Biochemist: A methionine on a target helix lies among aromatic and leucine side chains of our antibody Fv. The target is a RelE/ParE family toxin from an Aeromonas type II toxin-antitoxin system.

Target: MSNLKIETANNQVVKCLRDLPEWVGQQFMVELESIASGHQPSMEIEHLTSVGKGVIELKINGRPAYRCVYTTKIEGKIVILHAFKKTKNGPDVHNCDVAKQRLKNL

Starting antibody: VH: EVQLVQSGAEVKKPGASVKVSCEASGYTFTNLGINWVRQATGQGPEWMGWMFVGLGLAGYAQKFQGRVTLTGDTSISTAYMELSSLRSEDTAVYYCARRSLPYSADSGMALALWGRGTLVTVSS VL: DIVMTQSPSILSASVGDRVTITCRASQTIKSSLAWYQQKPAEAPKLLIYKASNLQSGVPSRFSGSGSGTEFTLTISSLQPDDFGIYYCQQYYRYPYNFGQGTKVEIK

Computed backbone of the complex, before any changes:
């Protein structure tokens, strides 16, 4: 049996996930488990082409809203690039820049 | 075959701690969260918490916050549940469990694979 | 916390009977409900997930229905192997509580 291996880009990403409410982190991980086994995302997503090809943002909507950014660029892997609480409407340039830098360092 | 193998029964005194192990085989351990559920005699099961061992992410039911610590060792595909400051009402069978294979987004946290359970008896 | 309440607590039935067990949530859980069977000295066994989906390997006499706050598990023709305790569990909101159980026993 082969599933994509779930990893983070670095230890800062683990901290980002841990800083979210525990239920939020758990929901993102359950979603990523499903995606790693070959299923399509069930959450609302956005393709972050400005960050890079194949970079996807998972969305938990609400007040507050939460985001988890990952890529499948590396063969055999899902690499989580960022996770954060949404603090403003519209595009979040800072968080996209964070994800982009981590993508470059892969 | 896919299975979860738990450590053996424990007898503890009030105030002690217990650490139950859950060894996984037959699947990629680091890719799935492990859940812990306990059940006292004659009672319904009680969800305690969840851990994705591969990334060290854990979450706890509020009732257990501060007394339960979930850990794991990816090198031996093993998850651990440690419960501290034991009381007689902590006497229960403690299970580890996880989601079904193949994974479906629709199954959510439904627990398809269970260990056989570890009886923890807390007596004076 | 979401409270899960099952009814009845005990159900006496004969082989061949149609059996219906109800699970009520204190607030909506949409369809995020699982049903489990537990026999003495065994771990719970998953029967139904997402309120109505039959888990692989579970006999087709088991079925689930409902959404929101009211859910049922039906056994269309009770078999000797079906006696035991049945639990519902919601997995919509942390913590993922179980019901108190329904014992199905021989009449």
């Amino acid at each position: 049996m082969s599933n994509l291996k779930i990893e983070t880009a670095n230890n800062q990403v683990v901290k980002c996930l841990r800083d979210l409410p525990e239920w939020v982190g758990q929901q993102f991980m359950v979603e990523l488990e499903s995606i790693a086994s070959g299923h399509q995302p069930s959450m609302e997503i956005e393709h972050l082409t400005s960050v890079g090809k194949g970079v996807i943002e998972l969305k938990i909507n609400g007040r507050p809203a939460y985001r988890c950014v990952y890529t499948t660029k590396i063969e055999g892997k899902i690499v989580i690039l960022h996770a954060f609480k949404k603090t403003k409407n519209g595009p979040d340039v800072h968080n996209c820049d964070v994800a982009k830098q981590r993508l470059k360092n892969l | 075959e896919v299975q979860l193998v738990q450590s053996g029964a424990e007898v503890k005194k009030p105030g002690a701690s217990v650490k139950v192990s859950c060894e996984a085989s037959g699947y990629t351990f680091t890719n799935l969260g492990i859940n812990w559920v306990r059940q006292a005699t004659g009672q319904g099961p009680e969800w305690m918490g969840w851990m994705f061992v591969g990334l060290g992410l854990a979450g706890y039911a509020q009732k257990f916050q501060g007394r339960v610590t979930l850990t794991g060792d990816t090198s031996i595909s093993t998850a651990y549940m440690e419960l501290s400051s034991l009381r007689s009402e902590d006497t229960a069978v403690y299970y580890c469990a996880r989601r079904s294979l193949p994974y479906s987004a629709d199954s959510g946290m439904a627990l398809a694979l269970w260990g056989r359970g570890t009886l923890v008896t807390v007596s004076s | 916390d979401i409270v899960m309440t099952q009814s009845p607590s005990i159900l006496s039935a004969s082989v061949g009977d149609r059996v219906t067990i109800t699970c009520r949530a204190s607030q909506t859980i949409k369809s995020s409900l699982a049903w489990y069977q537990q026999k003495p000295a065994e771990a719970p066994k998953l029967l139904i997930y997402k309120a109505s989906n039959l888990q692989s390997g579970v006999p087709s006499r088991f079925s689930g229905s409902g959404s929101g706050t009211e859910f049922t598990l039906t056994i269309s023709s009770l078999q000797p192997d079906d006696f035991g305790i049945y639990y519902c569990q919601q997995y919509y909101r942390y913590p993922y509580n179980f019901g108190q159980g329904t014992k199905v026993e021989i009449k």

Structural biologist: Every structure and binding outcome here is computed rather than measured. Numbering is sequential along each chain. Antibody residues carry HC or LC, for heavy or light chain; unlabelled residues, like that Met29, are the target's. Each step modifies the template, the best design so far.

Biochemist: What comes of threonine in place of HC Ala58 and phenylalanine in place of LC Tyr96?

Structural biologist: Predicted affinity increases, and both enter the template. HC position 58, in CDR-H2, only grazes Glu22 either way. Losing the CDR-L3 hydroxyl removes a hydrogen bond to Gln26 and loosens packing there, so the contacts don't explain the gain.

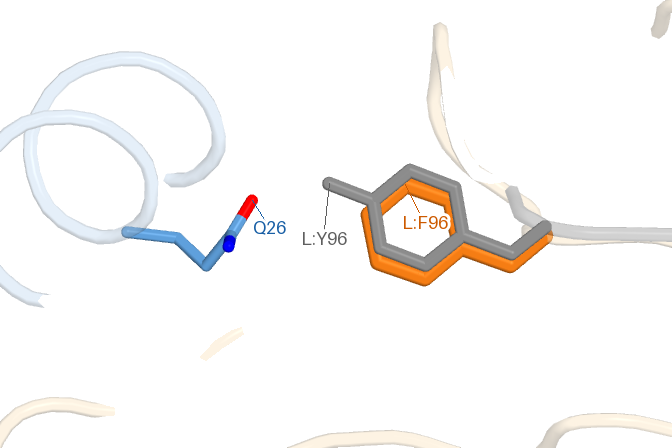
Phenylalanine (orange) in place of LC Tyr96 (gray), beside target Gln26 (blue). In every panel, a dashed line is a polar contact in that particular model; the text follows the consensus of the predictions, so the two can differ.

Biochemist: And phenylalanine in place of HC Leu111?

Structural biologist: It is predicted to be harmless, but the template stays. Neither side chain at this CDR-H3 position steadily touches the target, though HC Tyr103 loses its packing against Ser37.

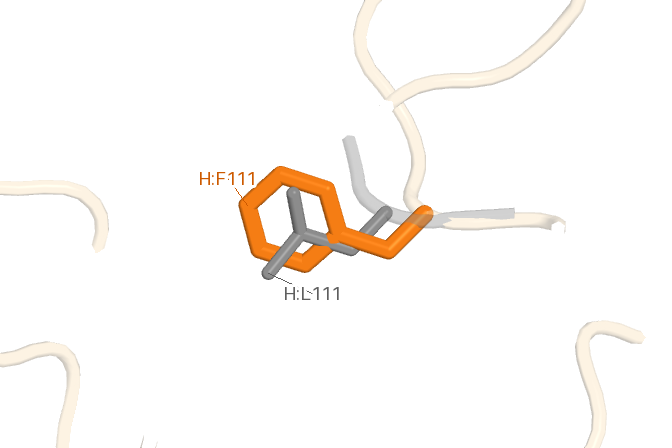
Phenylalanine in place of HC Leu111, with no target residue close enough to draw.

Biochemist: Serine in place of HC Thr30?

Structural biologist: Computed binding goes down. Serine sits more snugly against Lys5, but nearby in CDR-H1, HC Leu32 loses its packing and HC Gly33 its backbone hydrogen bond, both with Glu33. Threonine's branched side chain may support the loop's shape.

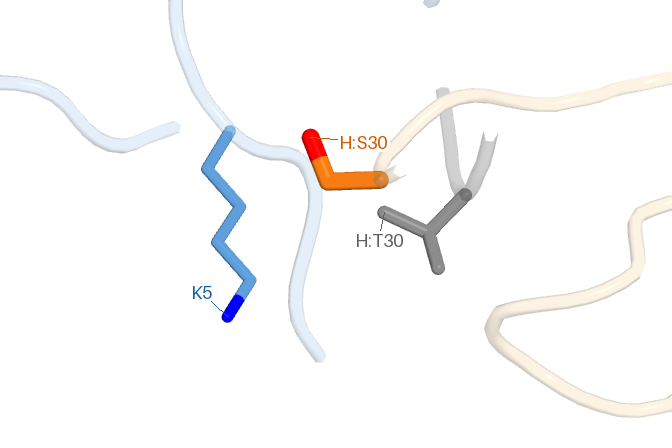
Serine in place of HC Thr30, beside target Lys5.

Biochemist: What about glutamate in place of HC Thr30, valine in place of HC Leu32 and tryptophan in place of HC Phe52?

Structural biologist: Together they are expected to hurt. Glutamate loses the light touch on Lys5, and the shorter valine scarcely reaches Glu33. In CDR-H2, tryptophan keeps Met29 but trades Glu33 for Ile6. Poorer packing around Glu33 may contribute.

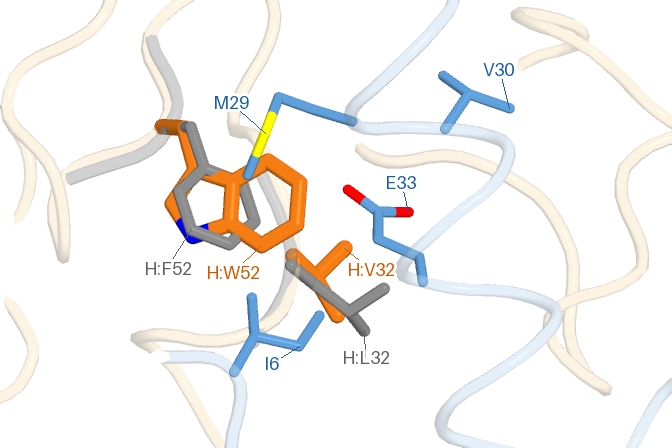
Tryptophan in place of HC Phe52 and valine in place of HC Leu32, with target Ile6, Met29 and Glu33.

Biochemist: Arginine in place of HC Tyr103, with tyrosine in place of LC Phe96?

Structural biologist: Predicted affinity holds about level, so neither is kept. In CDR-H3, a backbone hydrogen bond to His39 replaces one to Ser34 and the Ser37 packing. The restored tyrosine bonds to Gln26 again, and HC Arg99 bonds to Ser34.

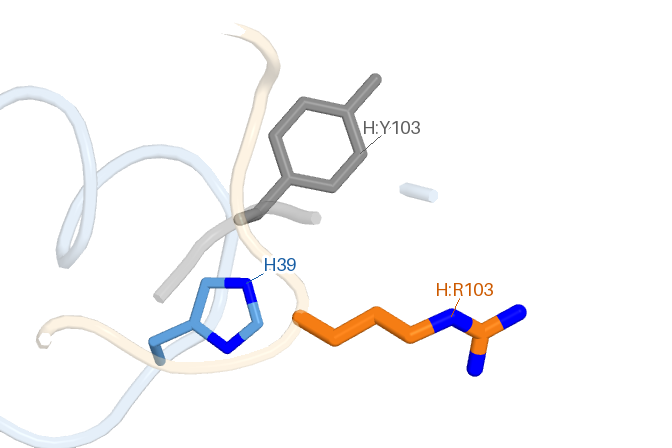
Arginine in place of HC Tyr103, near target His39, with the old antibody overlaid on the new pose.

Biochemist: Valine in place of HC Asn31 and leucine in place of LC Arg93?

Structural biologist: That design is predicted to bind far more weakly. Leucine gives CDR-L3 a new contact with Trp23, but valine forfeits asparagine's packing on Ile6 and its hydrogen bonds to the Leu4 and Ile6 backbone. That backbone probably needs a polar partner.

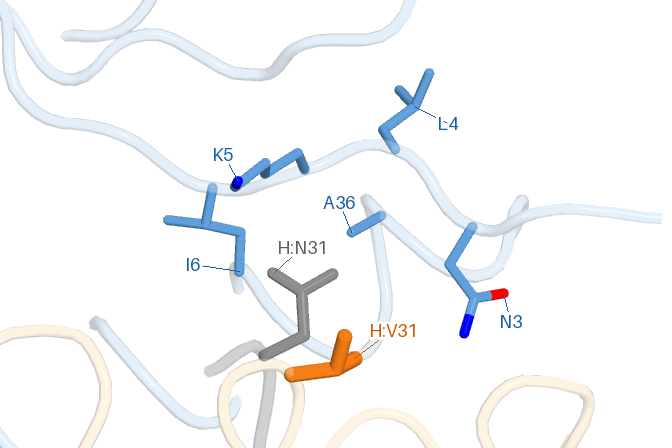
Valine in place of HC Asn31, with target Asn3, Leu4 and Ile6.

Biochemist: How does tyrosine in place of HC Phe52 fare?

Structural biologist: Computed binding goes down sharply. The ring keeps Met29 but leaves Glu33, while HC Tyr103 moves against Glu33 and loses its Ser34 bond. The added hydroxyl seems to fit poorly in this largely nonpolar spot.

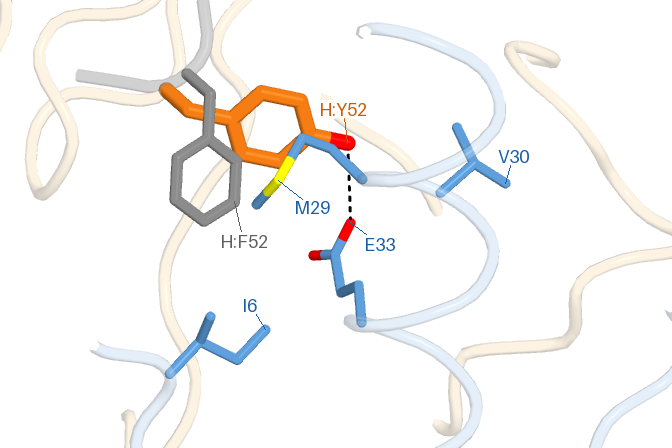
Tyrosine in place of HC Phe52, with target Ile6, Met29 and Glu33.

Biochemist: Arginine in place of HC Asn31, plus phenylalanine in place of HC Leu57?

Structural biologist: The pair is predicted to be very harmful. Phenylalanine retains the CDR-H2 contacts with Leu17, Arg18 and Met29, but arginine bonds to the backbone of Asn3 instead of Leu4 and Ile6. The antibody shifts, perhaps to accommodate the bulk, and HC Tyr60 loses its backbone bond to Glu22.

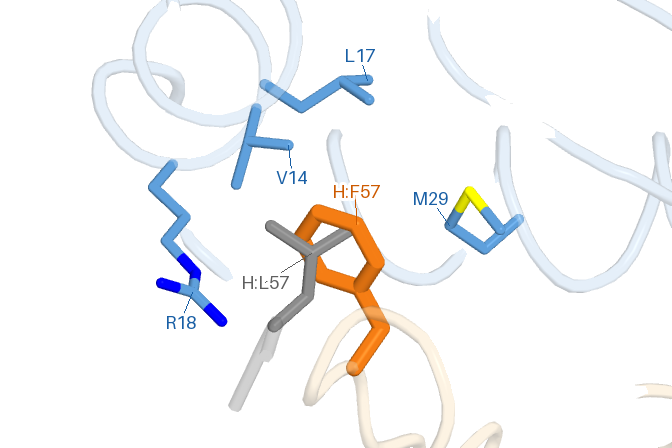
Phenylalanine in place of HC Leu57, with target Leu17, Arg18 and Met29.

Biochemist: Serine in place of LC Arg93 and valine in place of LC Tyr94?

Structural biologist: Predicted affinity decreases. LC position 93 makes no steady contact either way. Tyrosine spans Glu22, Trp23 and Gln26, whereas valine reaches only Glu22, suggesting that the broad ring matters.

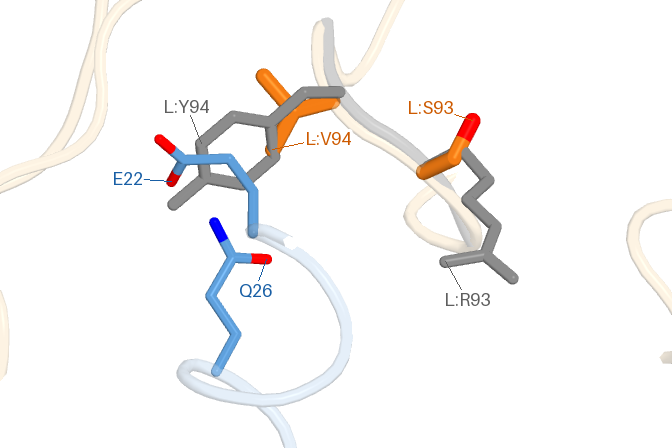
Serine in place of LC Arg93 and valine in place of LC Tyr94, near target Glu22 and Gln26, with the old antibody overlaid on the new pose.

Biochemist: Leucine in place of HC Thr28 and glutamine in place of HC Thr30?

Structural biologist: This step is expected to hurt. The longer CDR-H1 side chains settle against Asn3 and Lys5, but HC Leu32 leaves Glu33, and HC Tyr103 loses its Ser34 bond and Ser37 packing. Again, loop shape may suffer.

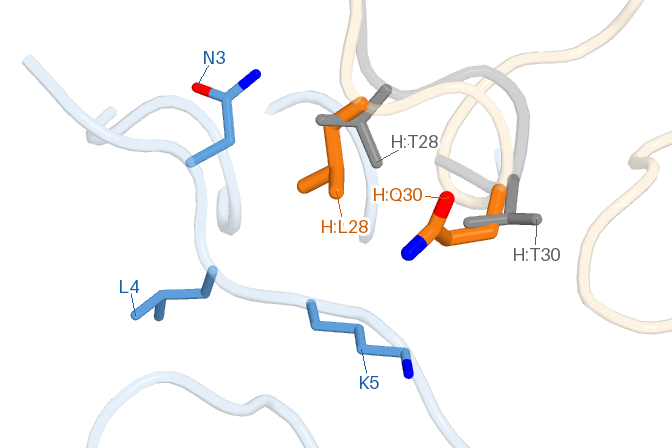
Leucine in place of HC Thr28 and glutamine in place of HC Thr30, with target Asn3 and Lys5.

Biochemist: What of leucine in place of HC Phe52, arginine in place of HC Leu55 and asparagine in place of LC Tyr94?

Structural biologist: Predicted affinity decreases steeply, and no reliable binding arrangement emerges, so the new contacts are unknown. Both original HC residues touch Met29, and the tyrosine covers Trp23. Removing rings and adding charge plausibly spoils that packing, but no single substitution can be blamed.

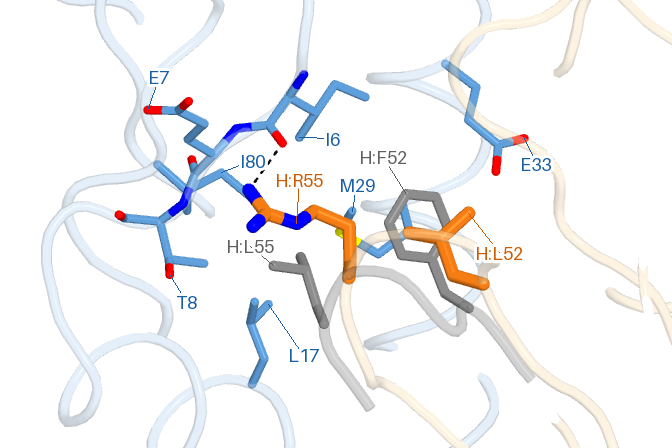
Leucine in place of HC Phe52 and arginine in place of HC Leu55, with target Thr8, Met29 and Glu33.

Biochemist: Glycine in place of HC Thr28?

Structural biologist: It is predicted to be harmful. Both residues merely brush Asn3, yet HC Leu32 loses Glu33, and HC Tyr103 loses its Ser34 bond and Ser37 packing. Glycine's flexibility may unsettle CDR-H1.

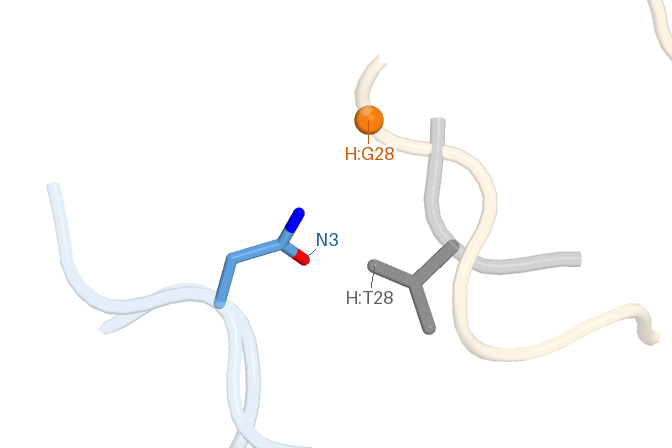
Glycine in place of HC Thr28, near target Asn3, with the old antibody overlaid on the new pose.

Biochemist: Arginine in place of HC Pro102?

Structural biologist: Computed binding goes up, and arginine joins the template. Proline makes no steady contact, and arginine only skims His39. However, HC Leu101 gains a backbone bond to His39 and HC Ala105 nestles against Val30 and Glu31, while HC Tyr103 gives up its Ser34 bond and Ser37 packing. Removing proline may let CDR-H3 resettle.

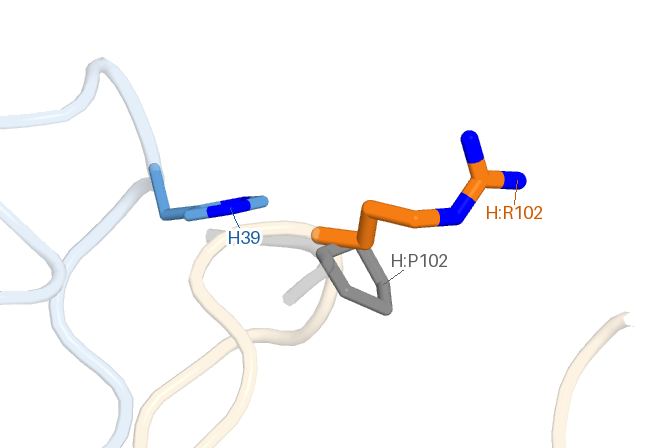
Arginine in place of HC Pro102, beside target His39.

Biochemist: Methionine in place of HC Gly33, proline in place of HC Val53 and phenylalanine in place of HC Leu111?

Structural biologist: This design is predicted to bind more tightly and becomes the template. Methionine keeps the backbone bond to Glu33 and adds packing against Met29, Val30 and Glu33, while HC Trp50 trades Met29 for Gly25. The other substituted positions make no steady contact before or after. Filling the space beside glycine is a likely explanation, though methionine is never tried alone.

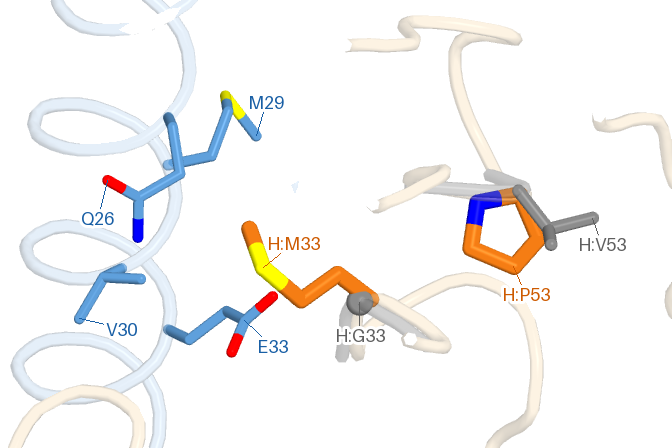
Methionine in place of HC Gly33 and proline in place of HC Val53, with target Met29, Val30 and Glu33.

Biochemist: Histidine in place of HC Trp50, tyrosine in place of HC Arg102 and threonine in place of LC Tyr92?

Structural biologist: They are expected to hurt badly. In CDR-H2, the smaller histidine keeps Gln26 but loses Gly25. Tyrosine grazes His39 as arginine does, threonine newly brushes Gln27, and LC Tyr94 loses a hydrogen bond to Glu22. Reduced cover over the helix may be partly responsible.

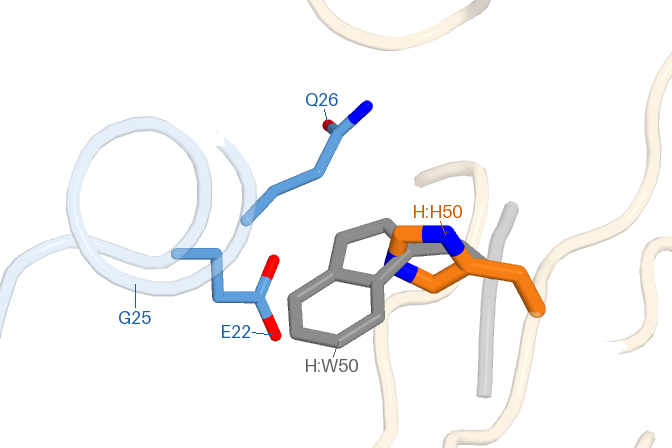
Histidine in place of HC Trp50, with target Glu22, Gly25 and Gln26.

Biochemist: Phenylalanine in place of HC Arg102 and arginine in place of HC Ser104?

Structural biologist: Computed binding is about unchanged, and the template stays. Phenylalanine also just brushes His39. The new arginine keeps serine's His39 contact, reaches Ser42 and bonds to the Pro41 backbone, without evident benefit.

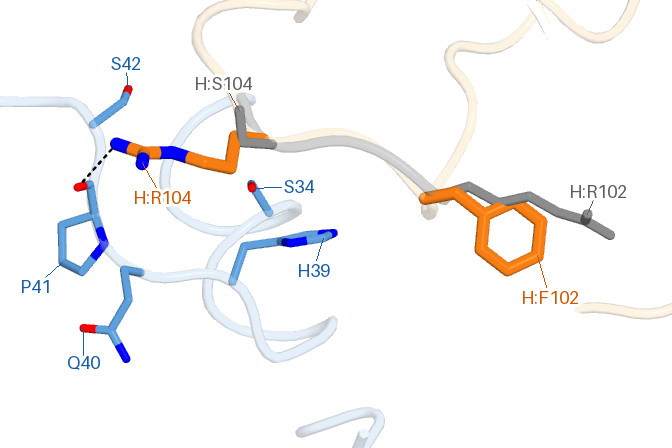
Phenylalanine in place of HC Arg102 and arginine in place of HC Ser104, with target His39, Pro41 and Ser42.

Biochemist: Which design comes out best overall?

Structural biologist: The one carrying HC Met33, HC Pro53, HC Thr58, HC Arg102, HC Phe111 and LC Phe96. It is predicted to bind far more tightly than the start, with a confidently modelled interface.

Its sequence: VH: EVQLVQSGAEVKKPGASVKVSCEASGYTFTNLMINWVRQATGQGPEWMGWMFPGLGLTGYAQKFQGRVTLTGDTSISTAYMELSSLRSEDTAVYYCARRSLRYSADSGMAFALWGRGTLVTVSS VL: DIVMTQSPSILSASVGDRVTITCRASQTIKSSLAWYQQKPAEAPKLLIYKASNLQSGVPSRFSGSGSGTEFTLTISSLQPDDFGIYYCQQYYRYPFNFGQGTKVEIK

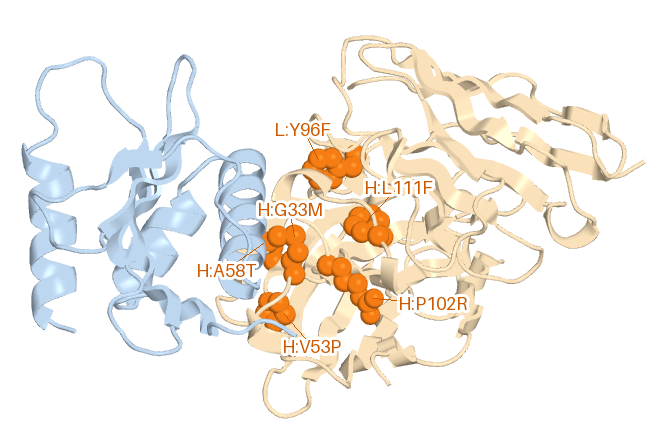
The whole final complex, target pale blue and antibody pale orange, with side chains that differ from the start as orange spheres.

Biochemist: So what does this target want from a binder?

Structural biologist: The predictions favor hydrophobic cover around Met29 from HC Met33, HC Phe52, HC Leu55 and HC Leu57, with Glu33 held by HC Leu32 packing, the HC Met33 backbone and a salt bridge from HC Arg99. They favor a short amide, HC Asn31, against the Leu4 and Ile6 backbone, and broad aromatics, HC Trp50 and LC Tyr94, along the helix from Glu22 to Gln26.

They also favor keeping HC Thr28 and HC Thr30, and avoiding proline at HC position 102 and tyrosine at HC position 52. Extra contacts at the rim appear to be worth less than preserving the fit around Met29 and Glu33.